Mutating a nanobody against a gamma-glutamylcyclotransferase AIG2-like protein

Our target was a gamma-glutamylcyclotransferase AIG2-like domain-containing protein from Sphingomonadales: MKLFFYGVLMEHLAGRDVCDMLVGIGPGLPAWACGTLYAVPDPQGWYPALLPGTGRVQGMLHDAETVDLAALDHFEGVNTHDPLTGDYRRAEIEAKTAVGARLRVQAYLWNHAVGKNLIRLPAGDFSSWLKQMRRRPFGDV

Our starting binder was this nanobody, numbered sequentially along its chain: EVQLVESGGGLVQTGDSLRLSCAASGSTFPFSIMAWFRQAPGKQRELVARVGIRGFKIYADFAKVRFTISRDTAKQTVYLQMSSLRPEDTAVYYCAVNFYNKWYWGQGTQVTVSS

Structure prediction before any mutation:
Amino acid sequence: MKLFFYGVLMEHLAGRDVCDMLVGIGPGLPAWACGTLYAVPDPQGWYPALLPGTGRVQGMLHDAETVDLAALDHFEGVNTHDPLTGDYRRAEIEAKTAVGARLRVQAYLWNHAVGKNLIRLPAGDFSSWLKQMRRRPFGDV
Amino acid sequence: EVQLVESGGGLVQTGDSLRLSCAASGSTFPFSIMAWFRQAPGKQRELVARVGIRGFKIYADFAKVRFTISRDTAKQTVYLQMSSLRPEDTAVYYCAVNFYNKWYWGQGTQVTVSS
Repeated sequence: MKLFFYGVLMEHLAGRDVCDMLVGIGPGLPAWACGTLYAVPDPQGWYPALLPGTGRVQGMLHDAETVDLAALDHFEGVNTHDPLTGDYRRAEIEAKTAVGARLRVQAYLWNHAVGKNLIRLPAGDFSSWLKQMRRRPFGDV
Repeated sequence: EVQLVESGGGLVQTGDSLRLSCAASGSTFPFSIMAWFRQAPGKQRELVARVGIRGFKIYADFAKVRFTISRDTAKQTVYLQMSSLRPEDTAVYYCAVNFYNKWYWGQGTQVTVSS
């Protein structure tokens, strides 16, 4: 199974708690997925929200055969039975690698309507947006 | 064993403010959701507000303007600031947390708003 990370779960943005959950994850490969990307503000830092869409979203693909999926799903607030308890849902999406391979992968998609406080990221690149805007990712200490 | 202890309830007048607190114990890993629900006599328990690990908040329509939920993840504590209280807010207020897709509930704290 492969996971597509596009935000605070990526190794270069991950905080201590996230790094502990990712022990044993395979190395990241650059990839992109179709979708619409937003940034969500919080006093403890910014995090991204991916929705279905036709935009291009930059991220990393990881082999996740040995990852603790239950802990990741819990951290993302995934709940398949109650949308009030799920800020994200884990879903299958299509990703493309640099060499053009098309893969079915898993990603965490935003599970709410886009509110007025979310900022659209038209370039689809959360890491670059953080640097350009001098913003901290959620969980950065 | 997850345990929840609510505090801050009581008898207040219409227009007053009140702050509810709930301390959770029994886990060092963050709860995915911390929430407040309420139940008035003869009514079903209803959501007041909930807040996720990353601070995303959802409010019931009646609470959107007058109530504010917040959490302190380091203390495993959730708060509900209630302003401009009305007699219709009279209910038992329950703290709740979600941990690995299971809800855990406190015993509730009574809030009574007199005319």

None of these binders was made or assayed, so every structure and outcome is a computed prediction.

The first mutant carried S32Y, in CDR1, where Ser32 only grazed the target's His74 and Gly77. Its predicted engagement with the target faded. Tyr32 made little contact with His74, and its neighbors traded partners: Phe31 gained the target's Asp17, His74 and Phe75, while Pro30 lost its backbone hydrogen bond to His74. The bulky ring may have shifted the loop without adding much itself. The starting design remained the parent.

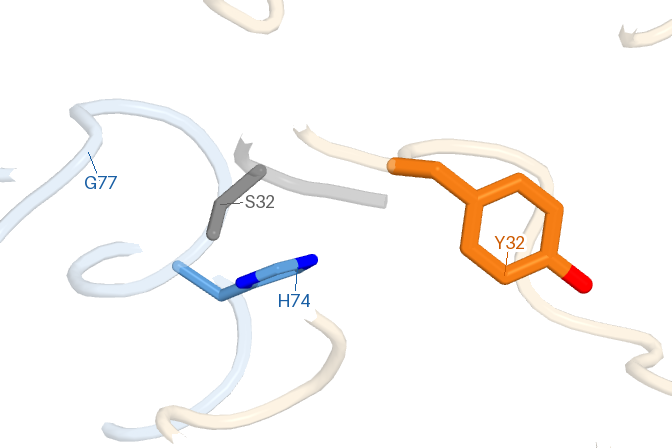
Here is S32Y near His74 and Gly77, with the old side chain gray, the new one orange and the target's residues blue. The close-ups each come from a single predicted structure, whose polar contacts are dashed; the text follows the consensus of the predictions, so the two can differ.

Next came R54P+G55R, in CDR2. Arg54 lay against the target's Tyr47, Phe75 and Phe138 and formed a salt bridge with Glu76, while Gly55 just brushed Asp42. Predicted affinity went sharply down. No reliable binding pose emerged. Proline cannot supply that salt bridge, and either mutation could have strained the loop.

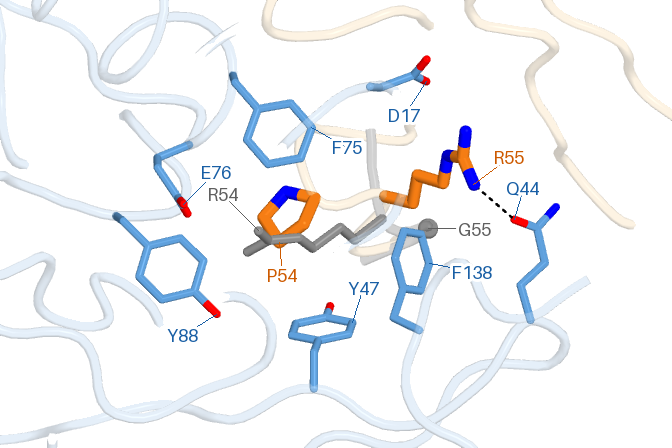
This is R54P+G55R, with target residues including Tyr47, Phe75, Glu76 and Phe138.

F29S+G55V changed CDR1's Phe29, which rested on the target's His74, along with Gly55 near the target's Asp42. The modelled interface became far weaker. The binder could not be placed with confidence, and the cause might have been the missing ring, the branched valine or both.

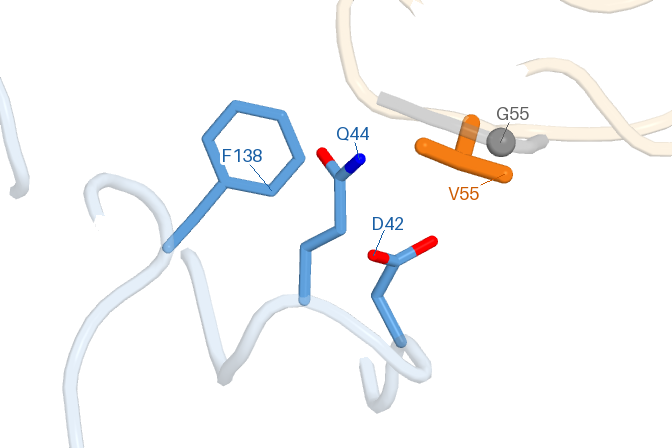
Here we see G55V with the target's Asp42, Gln44 and Phe138.

F31L+R54K replaced CDR1's Phe31, which scarcely reached the target's His74, and Arg54, in its aromatic pocket beside the target's Glu76. Predicted engagement intensified, and this mutant became the parent. Lys54 kept the salt bridge and the aromatic contacts, added a backbone hydrogen bond to Tyr47, and both packed against and hydrogen-bonded to Tyr88. Leu31 took over from Pro30 in bonding to His74 through its backbone. Lysine's compact charged tip may have suited the pocket better, although this pair alone could not assign the credit.

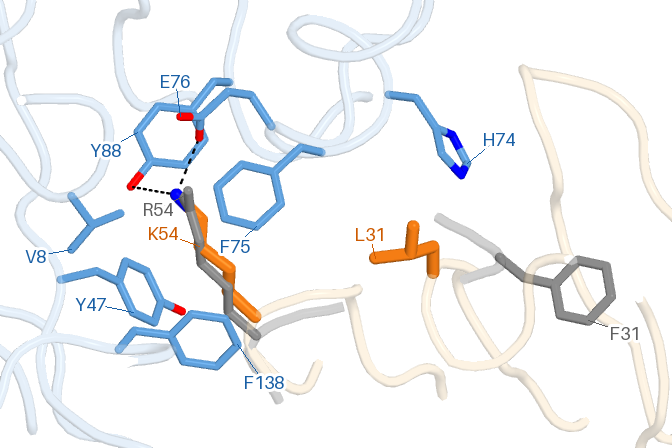
This view shows F31L+R54K with the target's Tyr47, His74, Phe75, Glu76 and Tyr88.

K54R then put arginine back, keeping Leu31, in place of the lysine that contacted the target's Glu76 and Tyr88. The affinity prediction fell steeply. There was no trustworthy pose to inspect, but this single change showed that lysine mattered in this parent. Arginine had occupied the pocket in the starting design, so its broad guanidinium group was presumably a poorer fit rather than an impossible one.

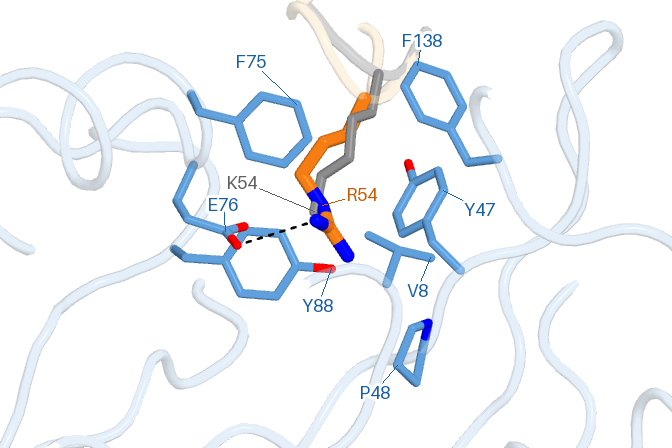
Here is K54R among the target's Tyr47, Phe75, Glu76, Tyr88 and Phe138.

I53L+G55M altered the CDR2 residues on either side of that lysine. Ile53 sat against the target's His74 and Phe75, and Gly55 lightly touched Asp42. The interface was predicted to become much weaker. No dependable pose was found. Arginine, valine and methionine at position 55 had now all accompanied that result, suggesting that the loop needed glycine's small size or backbone freedom, though each had come with a second mutation.

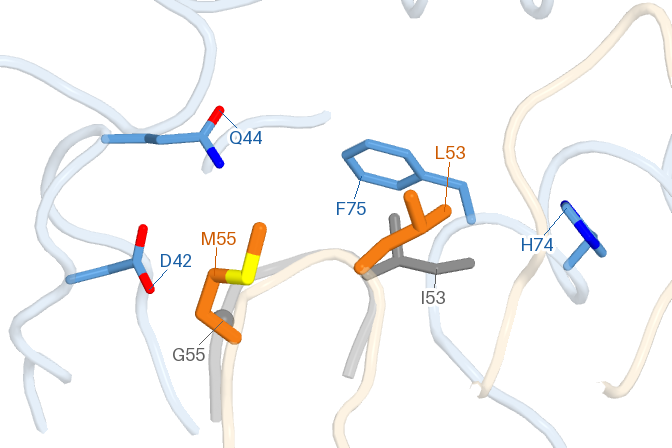
This is I53L+G55M beside the target's Asp42, Gln44, His74 and Phe75.

K54R+Y100F changed the pocket lysine together with CDR3's Tyr100, which lay along the target's helical Ala70, Ala71 and His74 and made a backbone hydrogen bond to His74. Computed engagement faded badly. Arg54 kept the salt bridge to the target's Glu76 but lost Tyr88, and Phe100 held only His74. Since K54R alone had been so costly, the phenylalanine was not necessarily at fault.

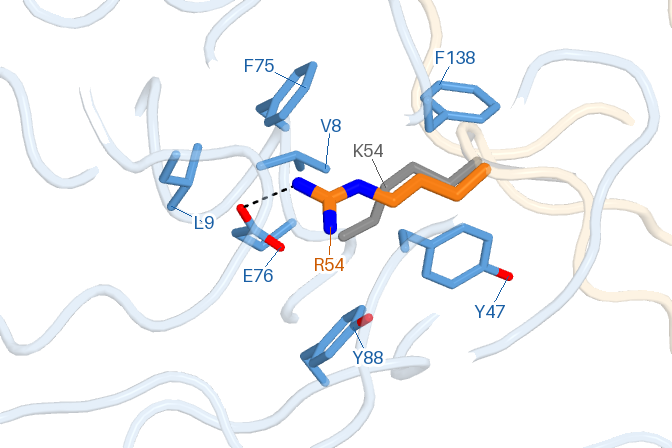
We see K54R from this pair, with the target's Tyr47, Phe75, Glu76 and Tyr88.

N101T, in CDR3, replaced an asparagine that hydrogen-bonded to a target loop, at Thr80 and the backbone of Val78. Expected affinity went far down. The binder had no well-defined placement. Threonine is polar too, but being shorter and branched, it probably could not reproduce the amide's bonds.

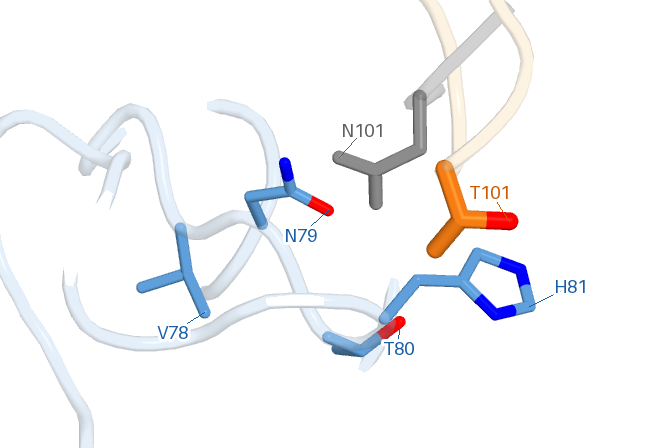
Here is N101T with the target's Val78, Asn79, Thr80 and His81.

Y100H exchanged the ring lying on the target's Ala70, Ala71 and His74 for an imidazole. The modelled interface weakened greatly. No convincing pose remained, perhaps because the smaller, more polar histidine was a poor cover for the alanine methyl groups.

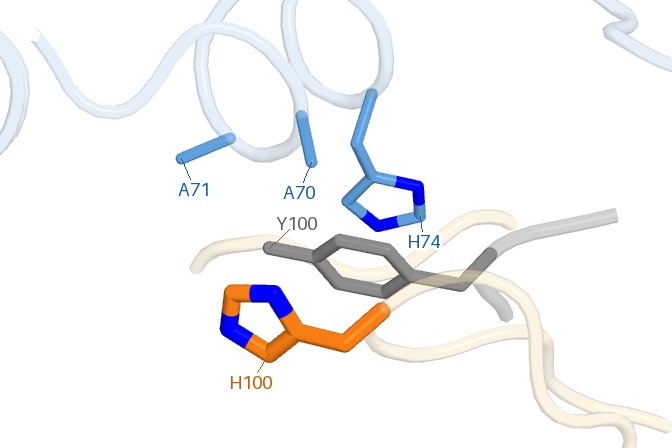
This view shows Y100H with the target's Ala70, Ala71 and His74.

G52F put a ring on CDR2's Gly52, which had only skimmed the target's Asp87. Engagement was predicted to intensify, and the mutation joined F31L+R54K in the parent. Phe52 settled against the target's Gly86, Asp87 and His112. In CDR1, Ser32 gained packing and a hydrogen bond with the target's His74, and the backbone bond to that histidine passed from Leu31 back to Pro30. Covering more target surface apparently outweighed the loss of the salt bridge from the binder's Arg50 to Asp87.

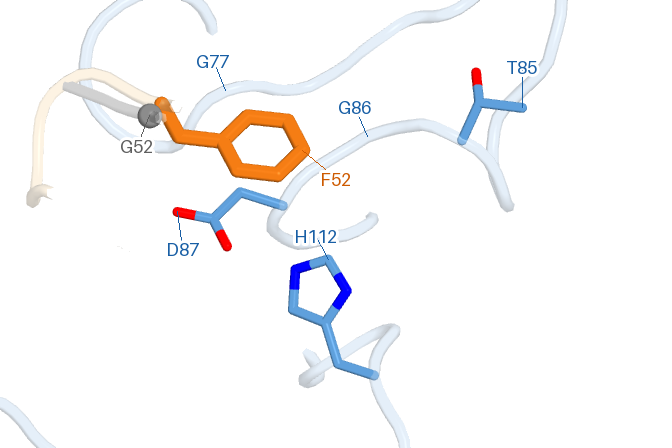
Here we see G52F with the target's Thr85, Gly86, Asp87 and His112.

N101Y returned to Asn101, which now touched the target's Asn79 and hydrogen-bonded to Thr80, including its backbone. Predicted affinity dropped a long way. The pose was too uncertain to read. With threonine and tyrosine both disfavored, the site seemed to depend on asparagine's particular reach and bonding geometry.

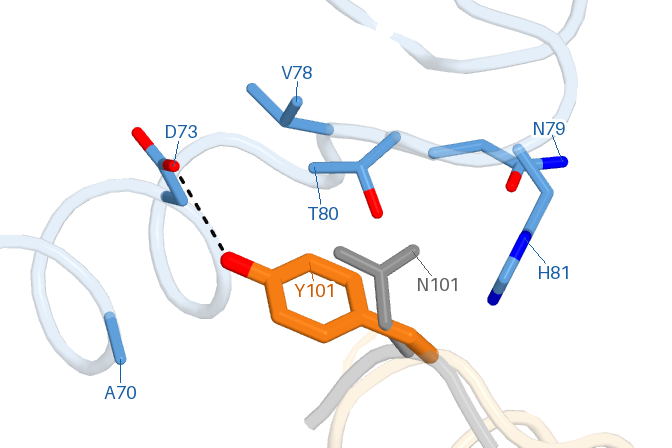
This is N101Y, with target residues including Val78, Asn79, Thr80 and His81.

K54R was then tried in the parent carrying Phe52, where Lys54 still paired with the target's Glu76 and bonded to Tyr88. The computed interface became far weaker. Again there was no secure pose, so the pocket's preference for lysine appeared to survive the added packing nearby.

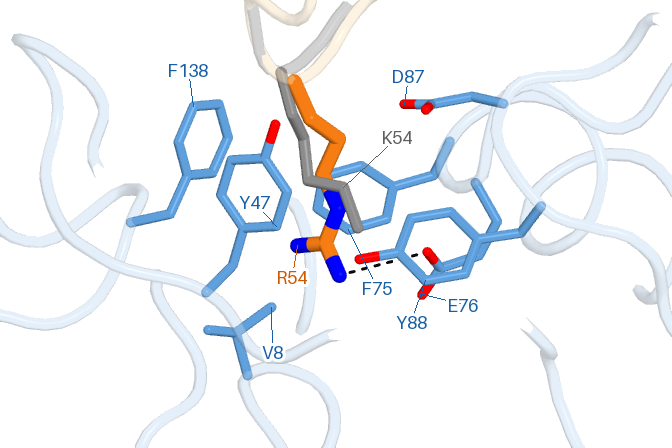
Here is K54R with the target's Tyr47, Phe75, Glu76, Asp87 and Tyr88.

Y100T put a short, branched side chain where Tyr100 covered the target's Ala70, Ala71 and His74. This mutant's predicted engagement faded severely. Thr100 hardly reached His74, and the binder's Ser32 lost its hold on the same residue. Threonine was probably too small to span that stretch of helix.

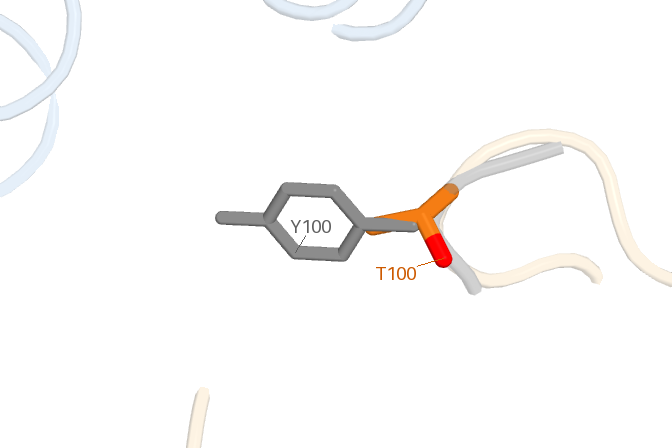
This shows Y100T with the old binder laid onto the new pose, and no target residue near enough to draw.

F29R+Y100F changed Phe29, by now without a steady target contact, and that same Tyr100 on the target's helix. The affinity prediction went up, and both mutations were carried into the parent. Phe100 kept the packing on Ala70, Ala71 and His74, though not the backbone hydrogen bond, so tyrosine's hydroxyl seemed dispensable. Arg29 made only glancing contact with the target's Met21, Asp68 and Ala71. A positive charge near Asp68 may have helped, but the contacts did not clearly explain the gain, and neither mutation was tried alone.

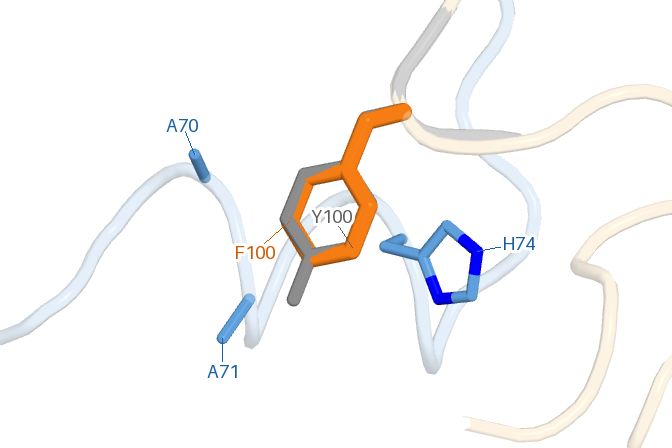
Here we see Y100F with the target's Ala70, Ala71 and His74.

F99I replaced the neighboring CDR3 ring, Phe99, which leaned on the target's His74. The interface was expected to become much weaker. The binder found no reliable position. Isoleucine is also hydrophobic, so what went missing was plausibly a flat aromatic surface against the histidine.

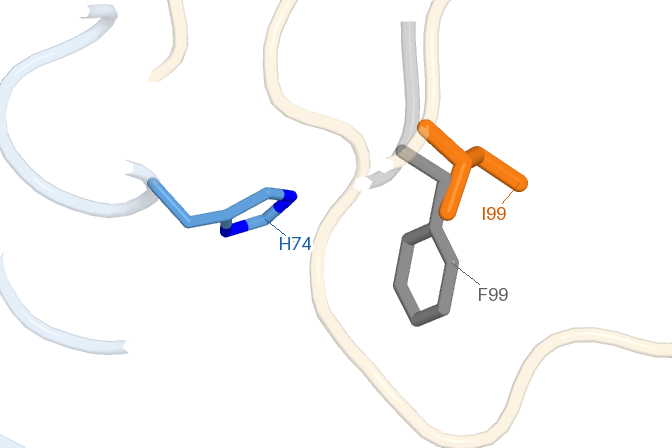
This is F99I beside the target's His74.

F56Y+F100L changed CDR2's Phe56, which sat against the target's Trp110 and His112, and Phe100 on the target's helix. Modelled engagement fell away sharply. Tyr56 kept both partners, whereas Leu100 lost Ala70 and Ala71 and held only His74. That fitted a need for a six-membered ring at position 100, although a cost from the new hydroxyl at 56 could not be excluded.

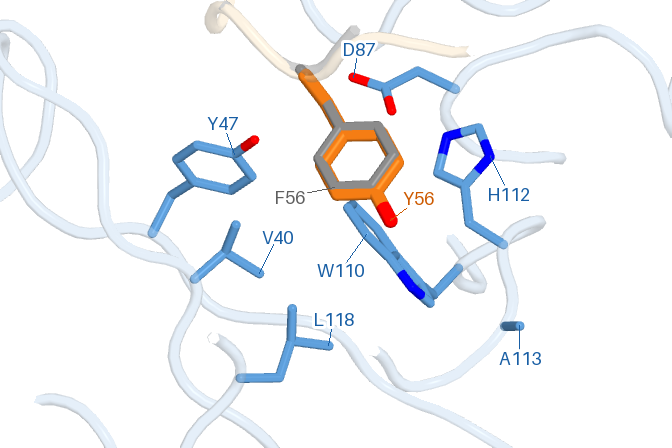
This view shows F56Y with target residues including Val40, Trp110 and His112.

R29F+F56W replaced Arg29, at the fringe of the target's Met21, Asp68 and Ala71, and enlarged Phe56 beside the target's Trp110 and His112. Computed affinity went steeply down. Yet Phe29 packed against Met21, and Trp56 kept its partners while adding the target's Val40 and Leu118. The contacts therefore did not explain the loss; the missing charge or crowding by the indole might have been responsible.

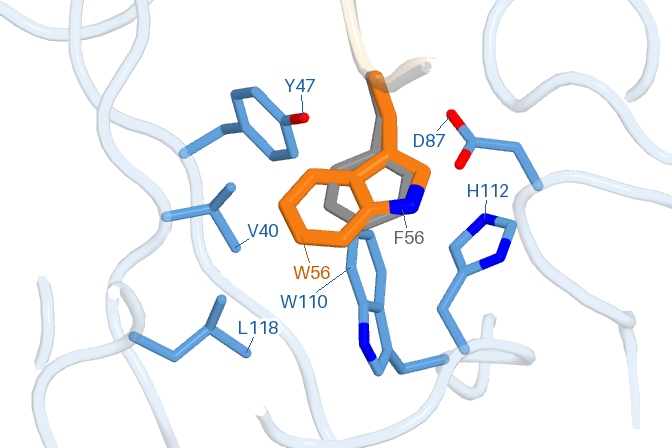
Here is F56W with the target's Val40, Trp110, His112 and Leu118.

P30L+S32G changed two CDR1 residues whose backbones bonded to the target's His74, with Ser32 also packing against it and bonding to its backbone. The predicted interface became far weaker. Leu30 and Gly32 kept their own backbone bonds, and Phe100 gained one, but serine's additional contacts vanished. Removing a proline while adding a glycine may also have loosened the loop.

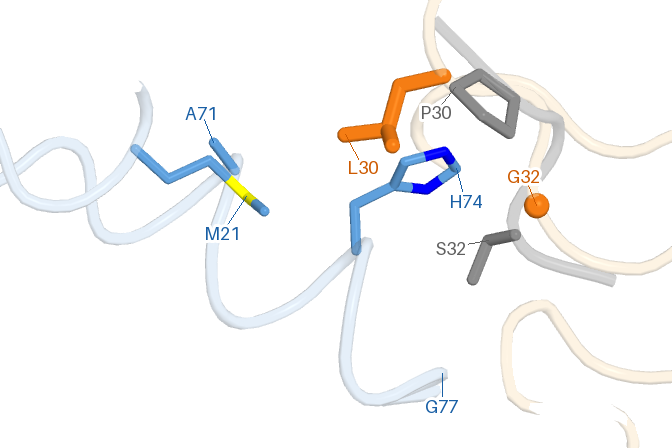
We see P30L+S32G with the target's Met21, Ala71, His74 and Gly77.

The best design overall thus carried F29R+F31L+G52F+R54K+Y100F and was predicted to bind far better than the start, with a confidently modelled interface: EVQLVESGGGLVQTGDSLRLSCAASGSTRPLSIMAWFRQAPGKQRELVARVFIKGFKIYADFAKVRFTISRDTAKQTVYLQMSSLRPEDTAVYYCAVNFFNKWYWGQGTQVTVSS

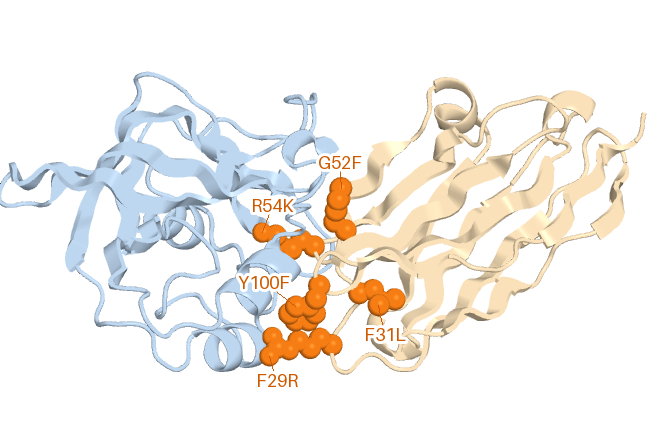
This is the whole final complex, with the target pale blue, the binder pale orange and the side chains that differ from the start as orange spheres.

So what did this target want from a binder? In CDR2, the predictions favored lysine at 54, paired with the target's Glu76 and bonded to Tyr88 inside an aromatic pocket. Around it they favored hydrophobic packing: Phe52 on the target's Gly86, Asp87 and His112, Ile53 on His74 and Phe75, and Phe56 on Trp110 and His112. The target's His74 was the hub for all three loops, also meeting the binder's Pro30, Ser32, Phe99 and Phe100. In CDR3, the predictions favored an aromatic ring at 99, phenylalanine or tyrosine at 100 to cover the helix, and asparagine at 101 to bond with the target's Thr80.

They argued against arginine at 54, tyrosine at 32, isoleucine at 99, smaller side chains at 100, and threonine or tyrosine at 101. Less firmly, because those mutations came only in pairs, they favored keeping Arg29, Pro30, Ile53, Gly55 and Phe56 as they were in the best design.